Client: A cysteine sits in a loop at the site I want covered, on a glutaredoxin family protein from a Chloroflexota bacterium.

The target sequence: MPHEVVLYVAEGCGLCADASRALAALRSAHPFTLTEVDIHTDPELERRYLIEIPVVVVDGLEVARGAIDFLAVRAALGV

My starting design, a helical minibinder: DREELERKFNERMEKLFKKFKKRLKEFGDEEFFERARRQFEEEMESIIENDDLSEEEQRRRFRALFRRYERALEIELEVMERRLRRR

The predicted pose of the binder on its target:
């Protein structure tokens, strides 16, 4: 069963673009599902994350936010 | 050129946060204000340091960044004003 990764983002977020690129690279070597969610589609996500993005959630557990520490993401993925 | 772009963005950032500083100070939510300012600076630096962006793309991302943080500051003020009215 591959891990499920959710990346919370918004338009024009440079840190989000960096995280998206790094996750795509990691995914090319290690299979997992990746879903990018725009926080502006849900008022609850907007209020929770508006100045916290990007936020990385692995298997329902938040593992990193902001300037993402990819050691933490890799640890959560077991890679 | 990079230094001038960074100065311009910093000046715009200062104007944005100054707009809300007086009101947020009245409600005592300095922790949110400082965190928002710090995060804004990190995102601004990410835009400036990305050599692959055209000037038009940099401006588009910067405008989106400004709108997002202005909205965040507005929401925080509405929450604080509502709490004071409910005392």
């Amino acid at each position: 069963m591959p891990h499920e990764v959710v990346l919370y983002v918004a338009e024009g977020c440079g840190l989000c673009a960096d995280a998206s690129r790094a996750l795509a690279a990691l995914r090319s070597a290690h299979p997992f599902t990746l879903t990018e969610v725009d926080i502006h589609t849900d008022p609850e996500l907007e209020r929770r994350y508006l100045i916290e993005i990007p936020v990385v959630v692995v298997d329902g557990l938040e593992v990193a936010r902001g300037a993402i520490d990819f050691l933490a993401v890799r640890a959560a993925l077991g890679v | 050129d990079r230094e001038e772009l960074e100065r311009k963005f910093n000046e715009r950032m200062e104007k944005l946060f100054k707009k809300f500083k007086k009101r947020l100070k009245e409600f005592g939510d300095e922790e949110f204000f400082e965190r928002a300012r710090r995060q804004f600076e990190e995102e601004m630096e990410s835009i400036i340091e990305n050599d692959d962006l055209s000037e038009e793309e940099q401006r588009r991302r910067f405008r989106a960044l400004f709108r997002r943080y202005e909205r965040a500051l507005e929401i925080e003020l509405e929450v604080m004003e509502r709490r004071l009215r409910r005392r």

Consultant: That is the target's Cys13. Every structure and outcome here is a prediction, with no binding measurements behind it. Edited residues always belong to the binder, and the residues they touch to the target.

Client: What about serine 46 to alanine, in helix 2? The serine rests against Gly14 and hydrogen-bonds to Asp18.

Consultant: The mutant runs level with the starting design in silico. Alanine still meets Gly14 but cannot make the hydrogen bond, which therefore seems dispensable. We keep serine.

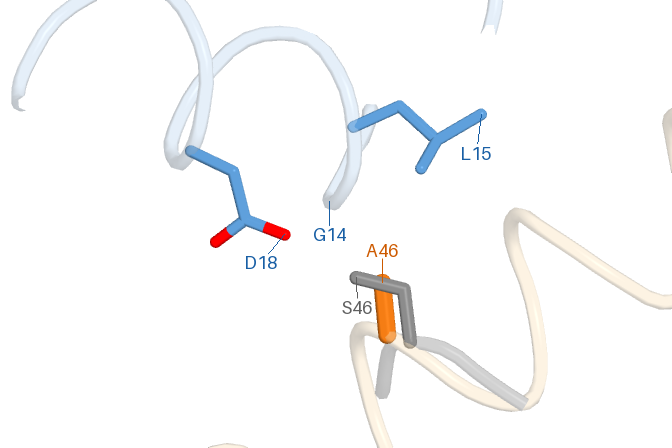
Serine 46 to alanine near target Gly14, Leu15 and Asp18, with the old side chain gray, the new one orange and target residues blue. These views use one predicted model apiece and draw its polar contacts as dashes; the text goes by what most predictions agree on, which may be fewer bonds.

Client: Take alanine 64 to leucine with arginine 68 to methionine, in helix 3. Ala64 touches Glu11, while Arg68 lies against Leu50 and Ile53 and hydrogen-bonds to the Leu50 backbone.

Consultant: That pair underperforms badly in silico, with no reliable placement on the target. Methionine cannot donate arginine's hydrogen bond, a plausible cause, though this mutant cannot separate the edits.

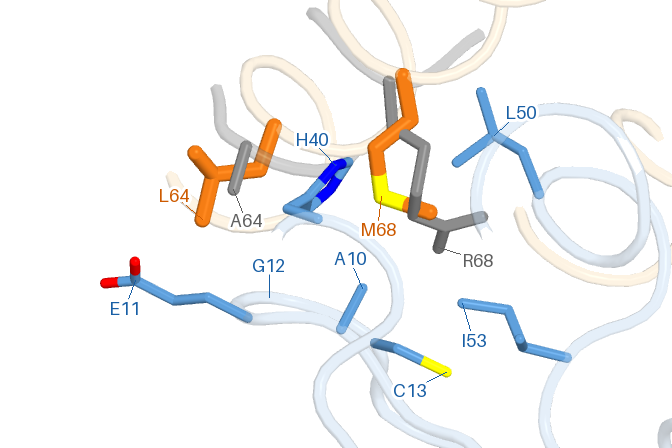
Arginine 68 to methionine and alanine 64 to leucine, with target Ala10 through Cys13, His40, Leu50 and Ile53.

Client: And phenylalanine 32 to tyrosine? That helix 2 ring sits against Ile51.

Consultant: It outperforms the starting design in silico and becomes the current lead. Tyrosine keeps the Ile51 contact. Its hydroxyl may suit a partly exposed spot, but no new interaction explains the gain.

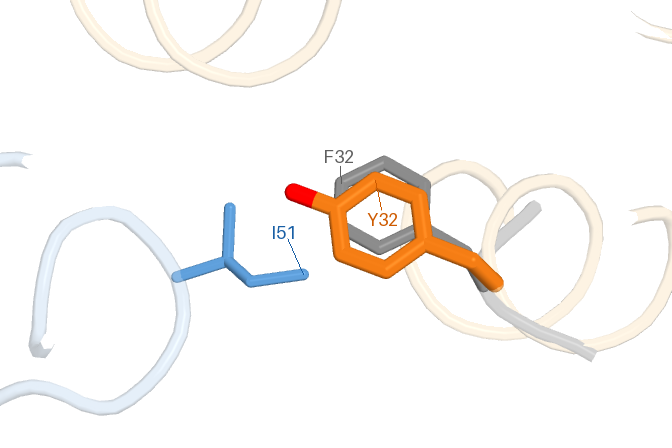
Phenylalanine 32 to tyrosine beside target Ile51.

Client: In helix 3, Arg71 forms a salt bridge with Glu46 and touches Leu50. How does arginine 71 to leucine fare?

Consultant: In silico it outperforms the current lead, so leucine stays. The salt bridge goes and the Leu50 contact remains. Nonpolar packing there is probably worth more than an ion pair competing with water.

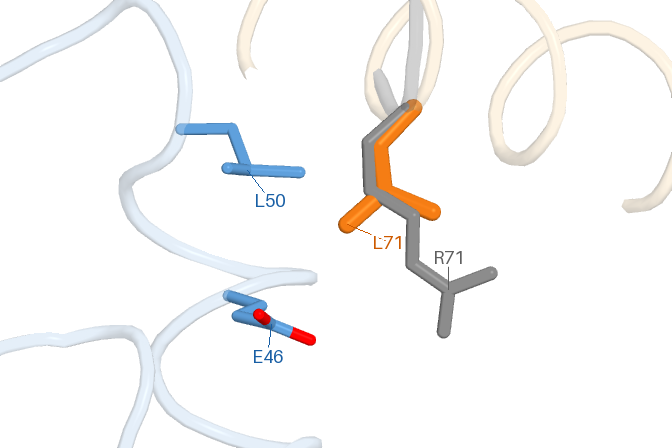
Arginine 71 to leucine with target Glu46 and Leu50.

Client: Tyr69, on the same helix, contacts Ile51. Suppose we change tyrosine 69 to lysine.

Consultant: The mutant underperforms by a wide margin in silico, and its position on the target becomes uncertain. A charged amine is likely a poor neighbor for Ile51's hydrocarbon side chain.

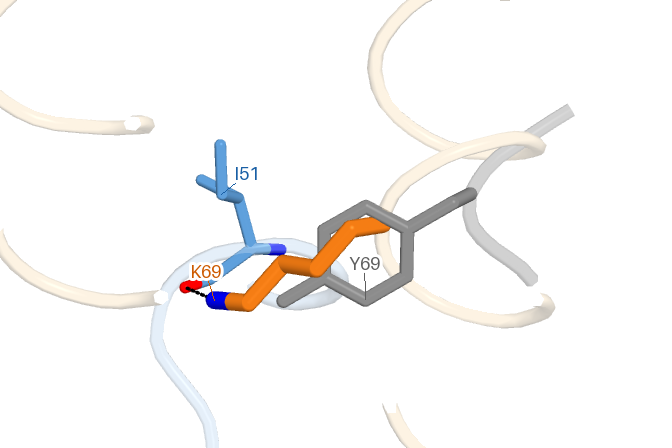
Tyrosine 69 to lysine beside target Ile51.

Client: What of alanine 72 to leucine? The alanine touches Leu50.

Consultant: It heavily underperforms the current lead in silico, leaving no trustworthy complex. I infer that the helix runs close to the target here, with room for a methyl group but little more.

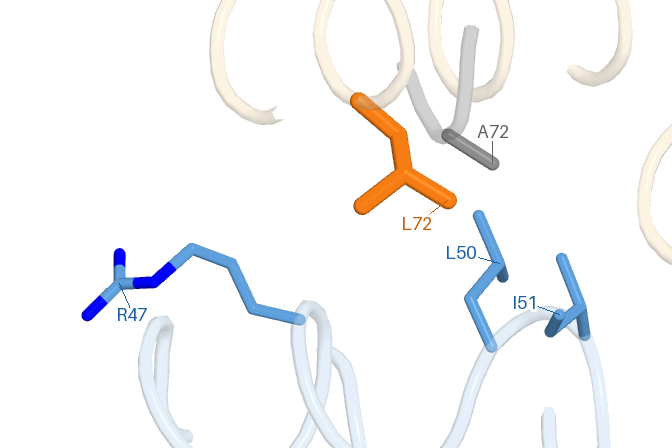
Alanine 72 to leucine near target Arg47, Leu50 and Ile51.

Client: Back in helix 2, consider arginine 35 to phenylalanine with isoleucine 47 to valine. Arg35 makes a salt bridge to Glu52, and Ile47 just grazes Gly12.

Consultant: Together they underperform severely in silico, and the binder finds no dependable docking. Phenylalanine offers Glu52 no countercharge, which may be the trouble, but valine could contribute.

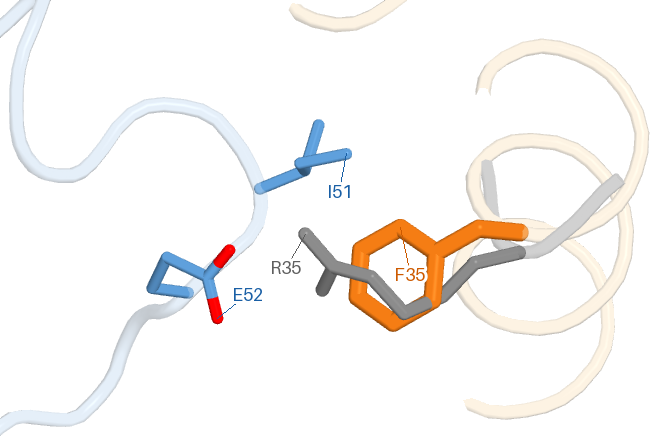
Arginine 35 to phenylalanine with target Ile51 and Glu52.

Client: How about tyrosine 32 to valine with isoleucine 47 to methionine? The old residues meet Ile51 and, faintly, Gly12.

Consultant: In silico this mutant underperforms drastically, with no credible arrangement of the chains. Valine may be too short to cover Ile51 as a ring does, although methionine's part is unknown.

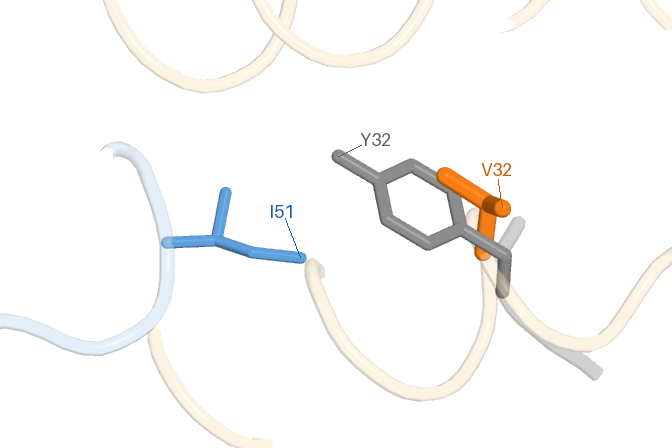
Tyrosine 32 to valine beside target Ile51.

Client: Then tyrosine 32 to isoleucine with glutamine 39 to tryptophan? Tyr32 leans on Ile51, and Gln39, also in helix 2, hydrogen-bonds to that residue's backbone.

Consultant: It greatly underperforms in silico, and no convincing complex emerges. Losing the ring at 32 or forcing bulky tryptophan against the target's loop could each account for that.

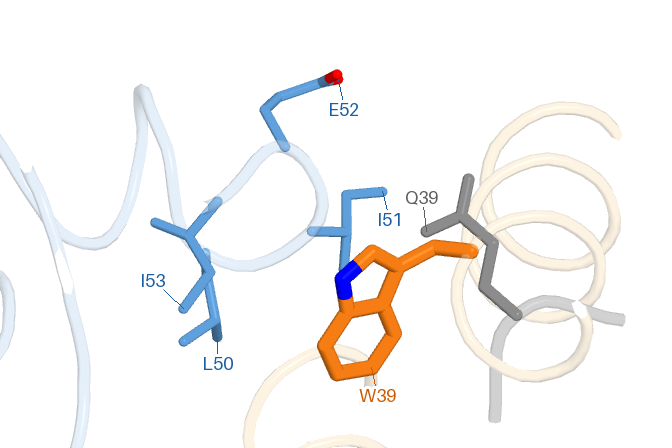
Glutamine 39 to tryptophan with target Leu50, Ile51, Glu52 and Ile53.

Client: What does arginine 68 to valine do alone? In the current lead, Arg68 touches His40, Leu50 and Ile53 and hydrogen-bonds to the Leu50 backbone.

Consultant: That edit is enough to make the mutant underperform sharply in silico, without a secure placement. Valine has neither the reach nor the hydrogen-bond donors, so arginine probably serves as an anchor.

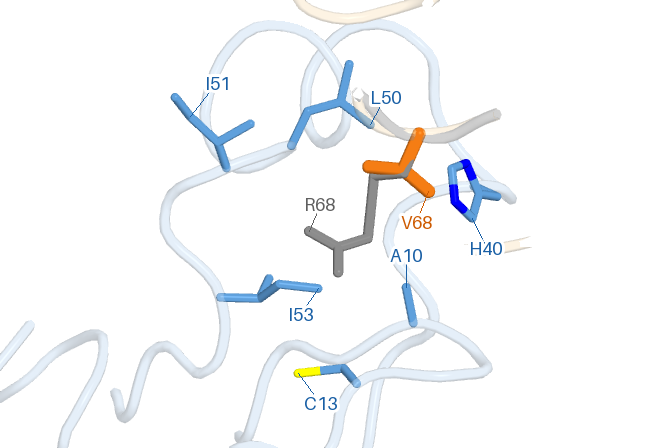
Arginine 68 to valine, laid onto the earlier design's pose, with target Ala10, Cys13, His40, Leu50, Ile51 and Ile53.

Client: And arginine 35 to methionine, at the salt bridge with Glu52?

Consultant: This one underperforms the current lead by a long way in silico, and its docking is unresolved. Methionine is long and flexible like arginine but neutral, suggesting that the positive charge matters.

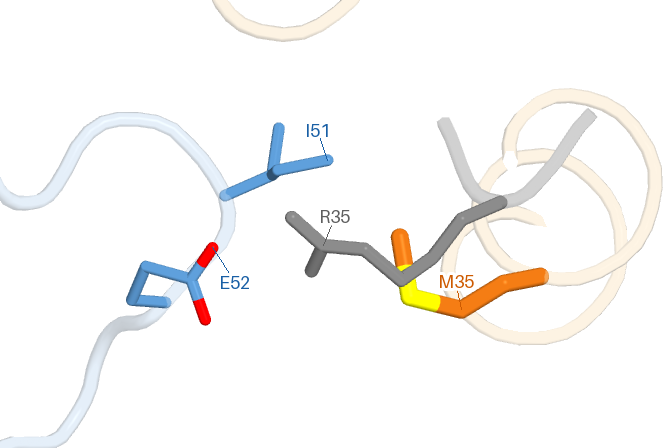
Arginine 35 to methionine with target Ile51 and Glu52.

Client: Try asparagine 10 to arginine, leucine 24 to methionine and alanine 72 to glycine. The first two, in helix 1, have no lasting target contact, while Ala72 meets Leu50.

Consultant: The trio underperforms steeply in silico, yielding no reliable complex. Glycine removes the methyl facing Leu50 and tends to loosen helices, but the other edits might also disturb the binder's fold.

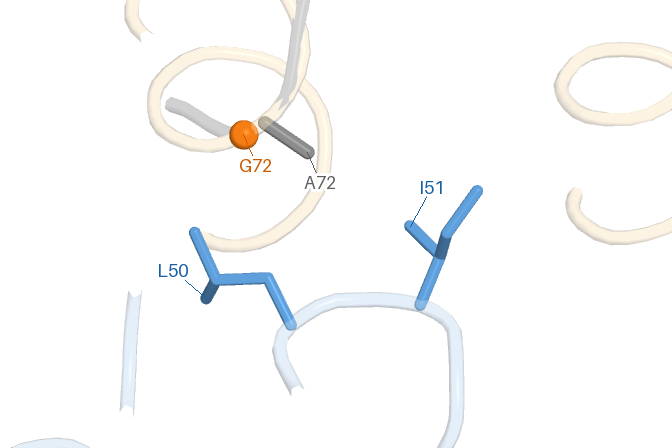
Alanine 72 to glycine, laid onto the earlier design's pose, with target Leu50 and Ile51.

Client: What about serine 46 to histidine with alanine 64 to leucine? In the current lead, Ser46 has no consistent target contact, and Ala64 touches Glu11.

Consultant: The pair outperforms in silico, and both are carried forward. Histidine reaches Gly14 and hydrogen-bonds to Asp18, while leucine lies against Glu11. The larger side chains may fill the interface better, though neither earns separate credit. Since Leu64 is acceptable here, the earlier pairing with Met68 probably suffered from losing arginine.

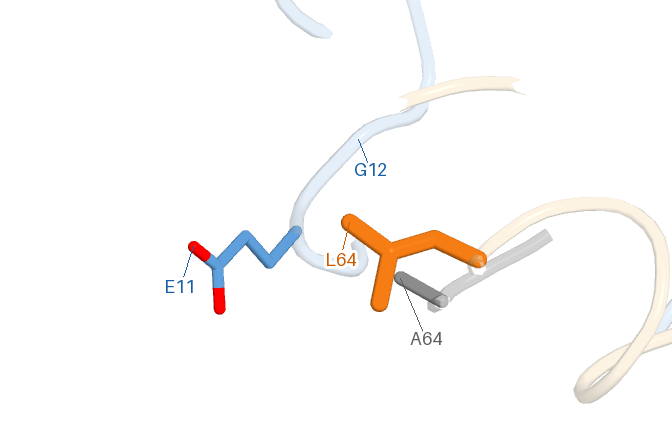
Alanine 64 to leucine with target Glu11 and Gly12.

Client: Now arginine 35 to lysine, histidine 46 to leucine and arginine 60 to lysine. Arg35 pairs with Glu52, Arg60 in helix 3 pairs with Glu11, and His46 contacts Gly14 and Asp18.

Consultant: In silico it roughly matches the current lead, which stays. Both lysines keep their salt bridges, and Lys35 also touches Ile51. Leu46 meets Leu15 instead of histidine's partners. Preserving charge seems sufficient at 35 and 60, and nonpolar contact may offset the lost hydrogen bond.

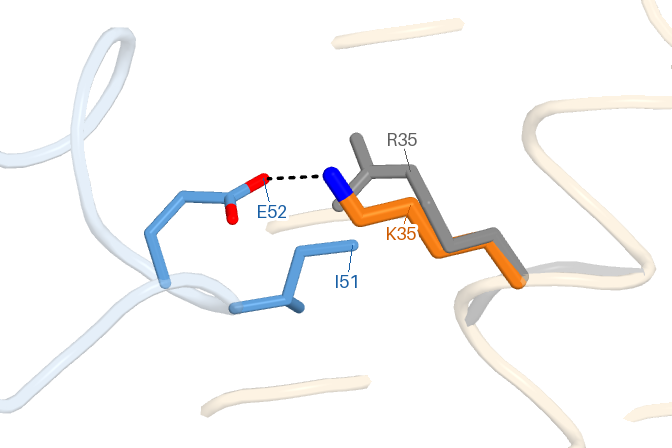
Arginine 35 to lysine with target Ile51 and Glu52.

Client: And phenylalanine 33 to tyrosine with arginine 61 to glutamine? Phe33 in helix 2 has no regular target contact, and Arg61 in helix 3 rests on Gly12.

Consultant: This mutant outperforms in silico and takes over as the current lead. Tyr33 remains off the interface and Gln61 still covers Gly12, so the contacts do not explain the improvement or say which edit supplies it.

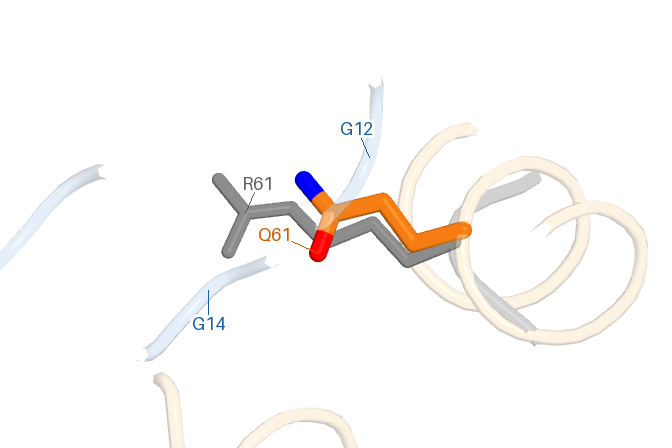
Arginine 61 to glutamine near target Gly12 and Gly14.

Client: Suppose we combine glutamine 61 to arginine with arginine 68 to valine. Gln61 touches Gly12, and Arg68 contacts Ile53 and Leu50, including its backbone.

Consultant: That underperforms enormously in silico, with no well-defined docking. Earlier leads tolerate Arg61, whereas Val68 alone causes a similar collapse, so valine is the likelier cause.

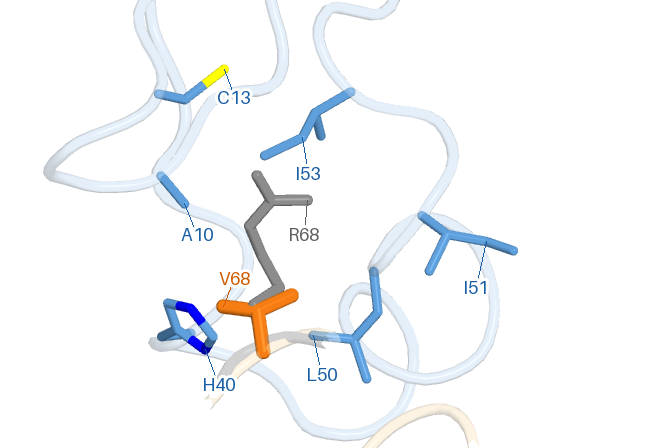
Arginine 68 to valine, laid onto the earlier design's pose, with target Ala10, Cys13, His40, Leu50, Ile51 and Ile53.

Client: How do histidine 46 to glutamine and arginine 60 to tyrosine do? His46 touches Gly14 and Leu15 and hydrogen-bonds to Asp18, while Arg60 forms its salt bridge with Glu11.

Consultant: They underperform the current lead in silico. Gln46 retains only Leu15, and Tyr60 lies against Glu11 with a neutral hydrogen bond. Leu64 also replaces Gln61 against Gly12. Because position 46 can do without Asp18 in other mutants, I suspect the lost charge at 60, though neither edit is isolated.

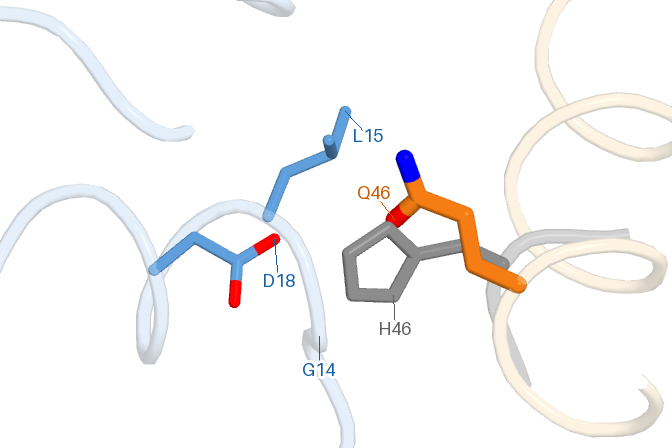
Histidine 46 to glutamine with target Gly14, Leu15 and Asp18.

Client: What about lysine 18 to alanine, glutamic acid 42 to isoleucine and valine 79 to glutamic acid? They lie in helices 1, 2 and 3 respectively, and none contacts the target persistently.

Consultant: In silico the set outperforms the current lead and replaces it. Ala18 stays clear of the target, Ile42 brushes Leu15, and Glu79 just reaches Arg47. Elsewhere, Arg68 picks up His40 and Gln39 loses its hydrogen bond to the Ile51 backbone. Nonpolar beside nonpolar and acid beside base are sensible matches, but such faint contacts explain the gain only tentatively.

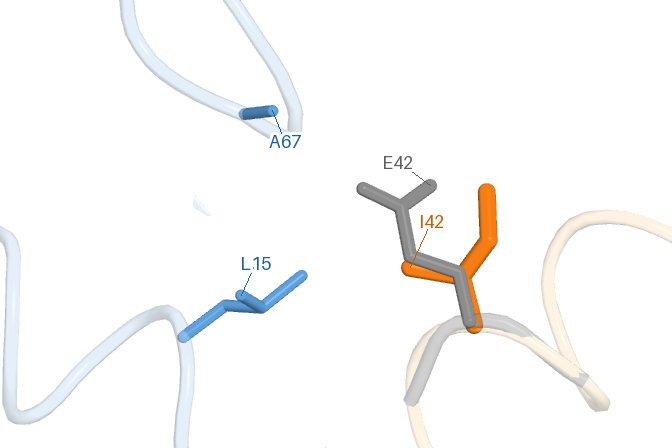
Glutamic acid 42 to isoleucine with target Leu15 and Ala67.

Client: Consider tyrosine 69 to isoleucine, arginine 82 to glutamic acid and arginine 83 to glutamic acid. Tyr69 sits against Ile51, while those helix 3 arginines have no stable target contact.

Consultant: The mutant is about even with the current lead in silico and is not adopted. Ile69 only skims Leu50 and Ile51, and the glutamates stay off the interface. The binder's Ala36 and Gln39 now touch Ile51, perhaps compensating, while Arg35 comes near the target's like-charged Arg65. Position 69 apparently accepts a nonpolar substitute, at least in this combination.

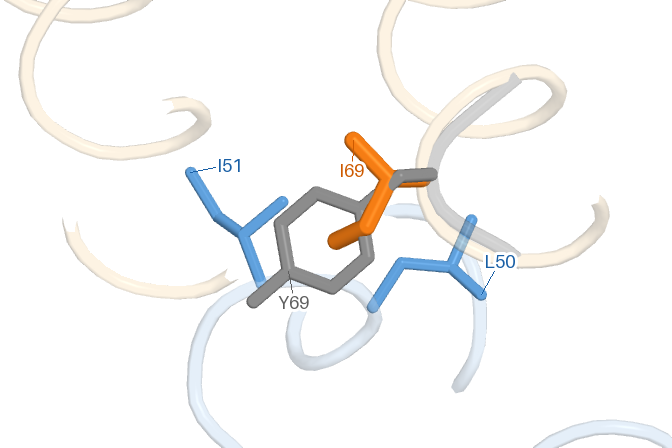
Tyrosine 69 to isoleucine with target Leu50 and Ile51.

Client: Which design is best overall?

Consultant: The one that adds Ala18, Ile42 and Glu79 to the earlier Tyr32, Leu71, His46, Leu64, Tyr33 and Gln61. It far outperforms the starting design in silico, and its interface is predicted with confidence.

Its sequence: DREELERKFNERMEKLFAKFKKRLKEFGDEEYYERARRQFEIEMEHIIENDDLSEEEQRRQFRLLFRRYELALEIELEEMERRLRRR

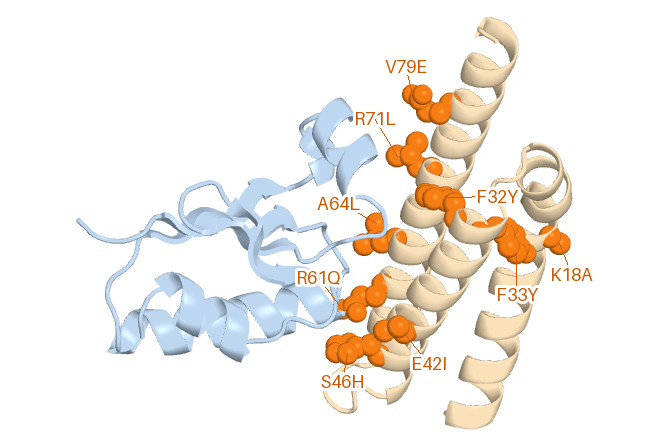
The whole final complex, with the target pale blue, the binder pale orange and side chains that differ from the start as orange spheres.

Client: So what does this target want from a binder?

Consultant: The predictions favor nonpolar cover over the target's Leu50 and Ile51. On the binder, that means an aromatic ring at 32, preferably tyrosine, tyrosine or possibly isoleucine at 69, leucine at 71 and a small alanine at 72. Arg68 appears central, reaching His40 and Ile53 while hydrogen-bonding to the Leu50 backbone.

They also favor arginine or lysine at 35, facing Glu52, and less certainly at 60, facing Glu11. Along the loop around the target's Cys13 and the helix after it, the binder's Leu64, Gln61 and His46 fit well, though each is supported only in combination and 46 is fairly permissive.

The changes to avoid are replacing Arg68 with a nonpolar residue, neutralizing 35, putting lysine at 69 and adding bulk at 72. Valine or isoleucine at 32 and glycine at 72 also look risky, on evidence from combined edits.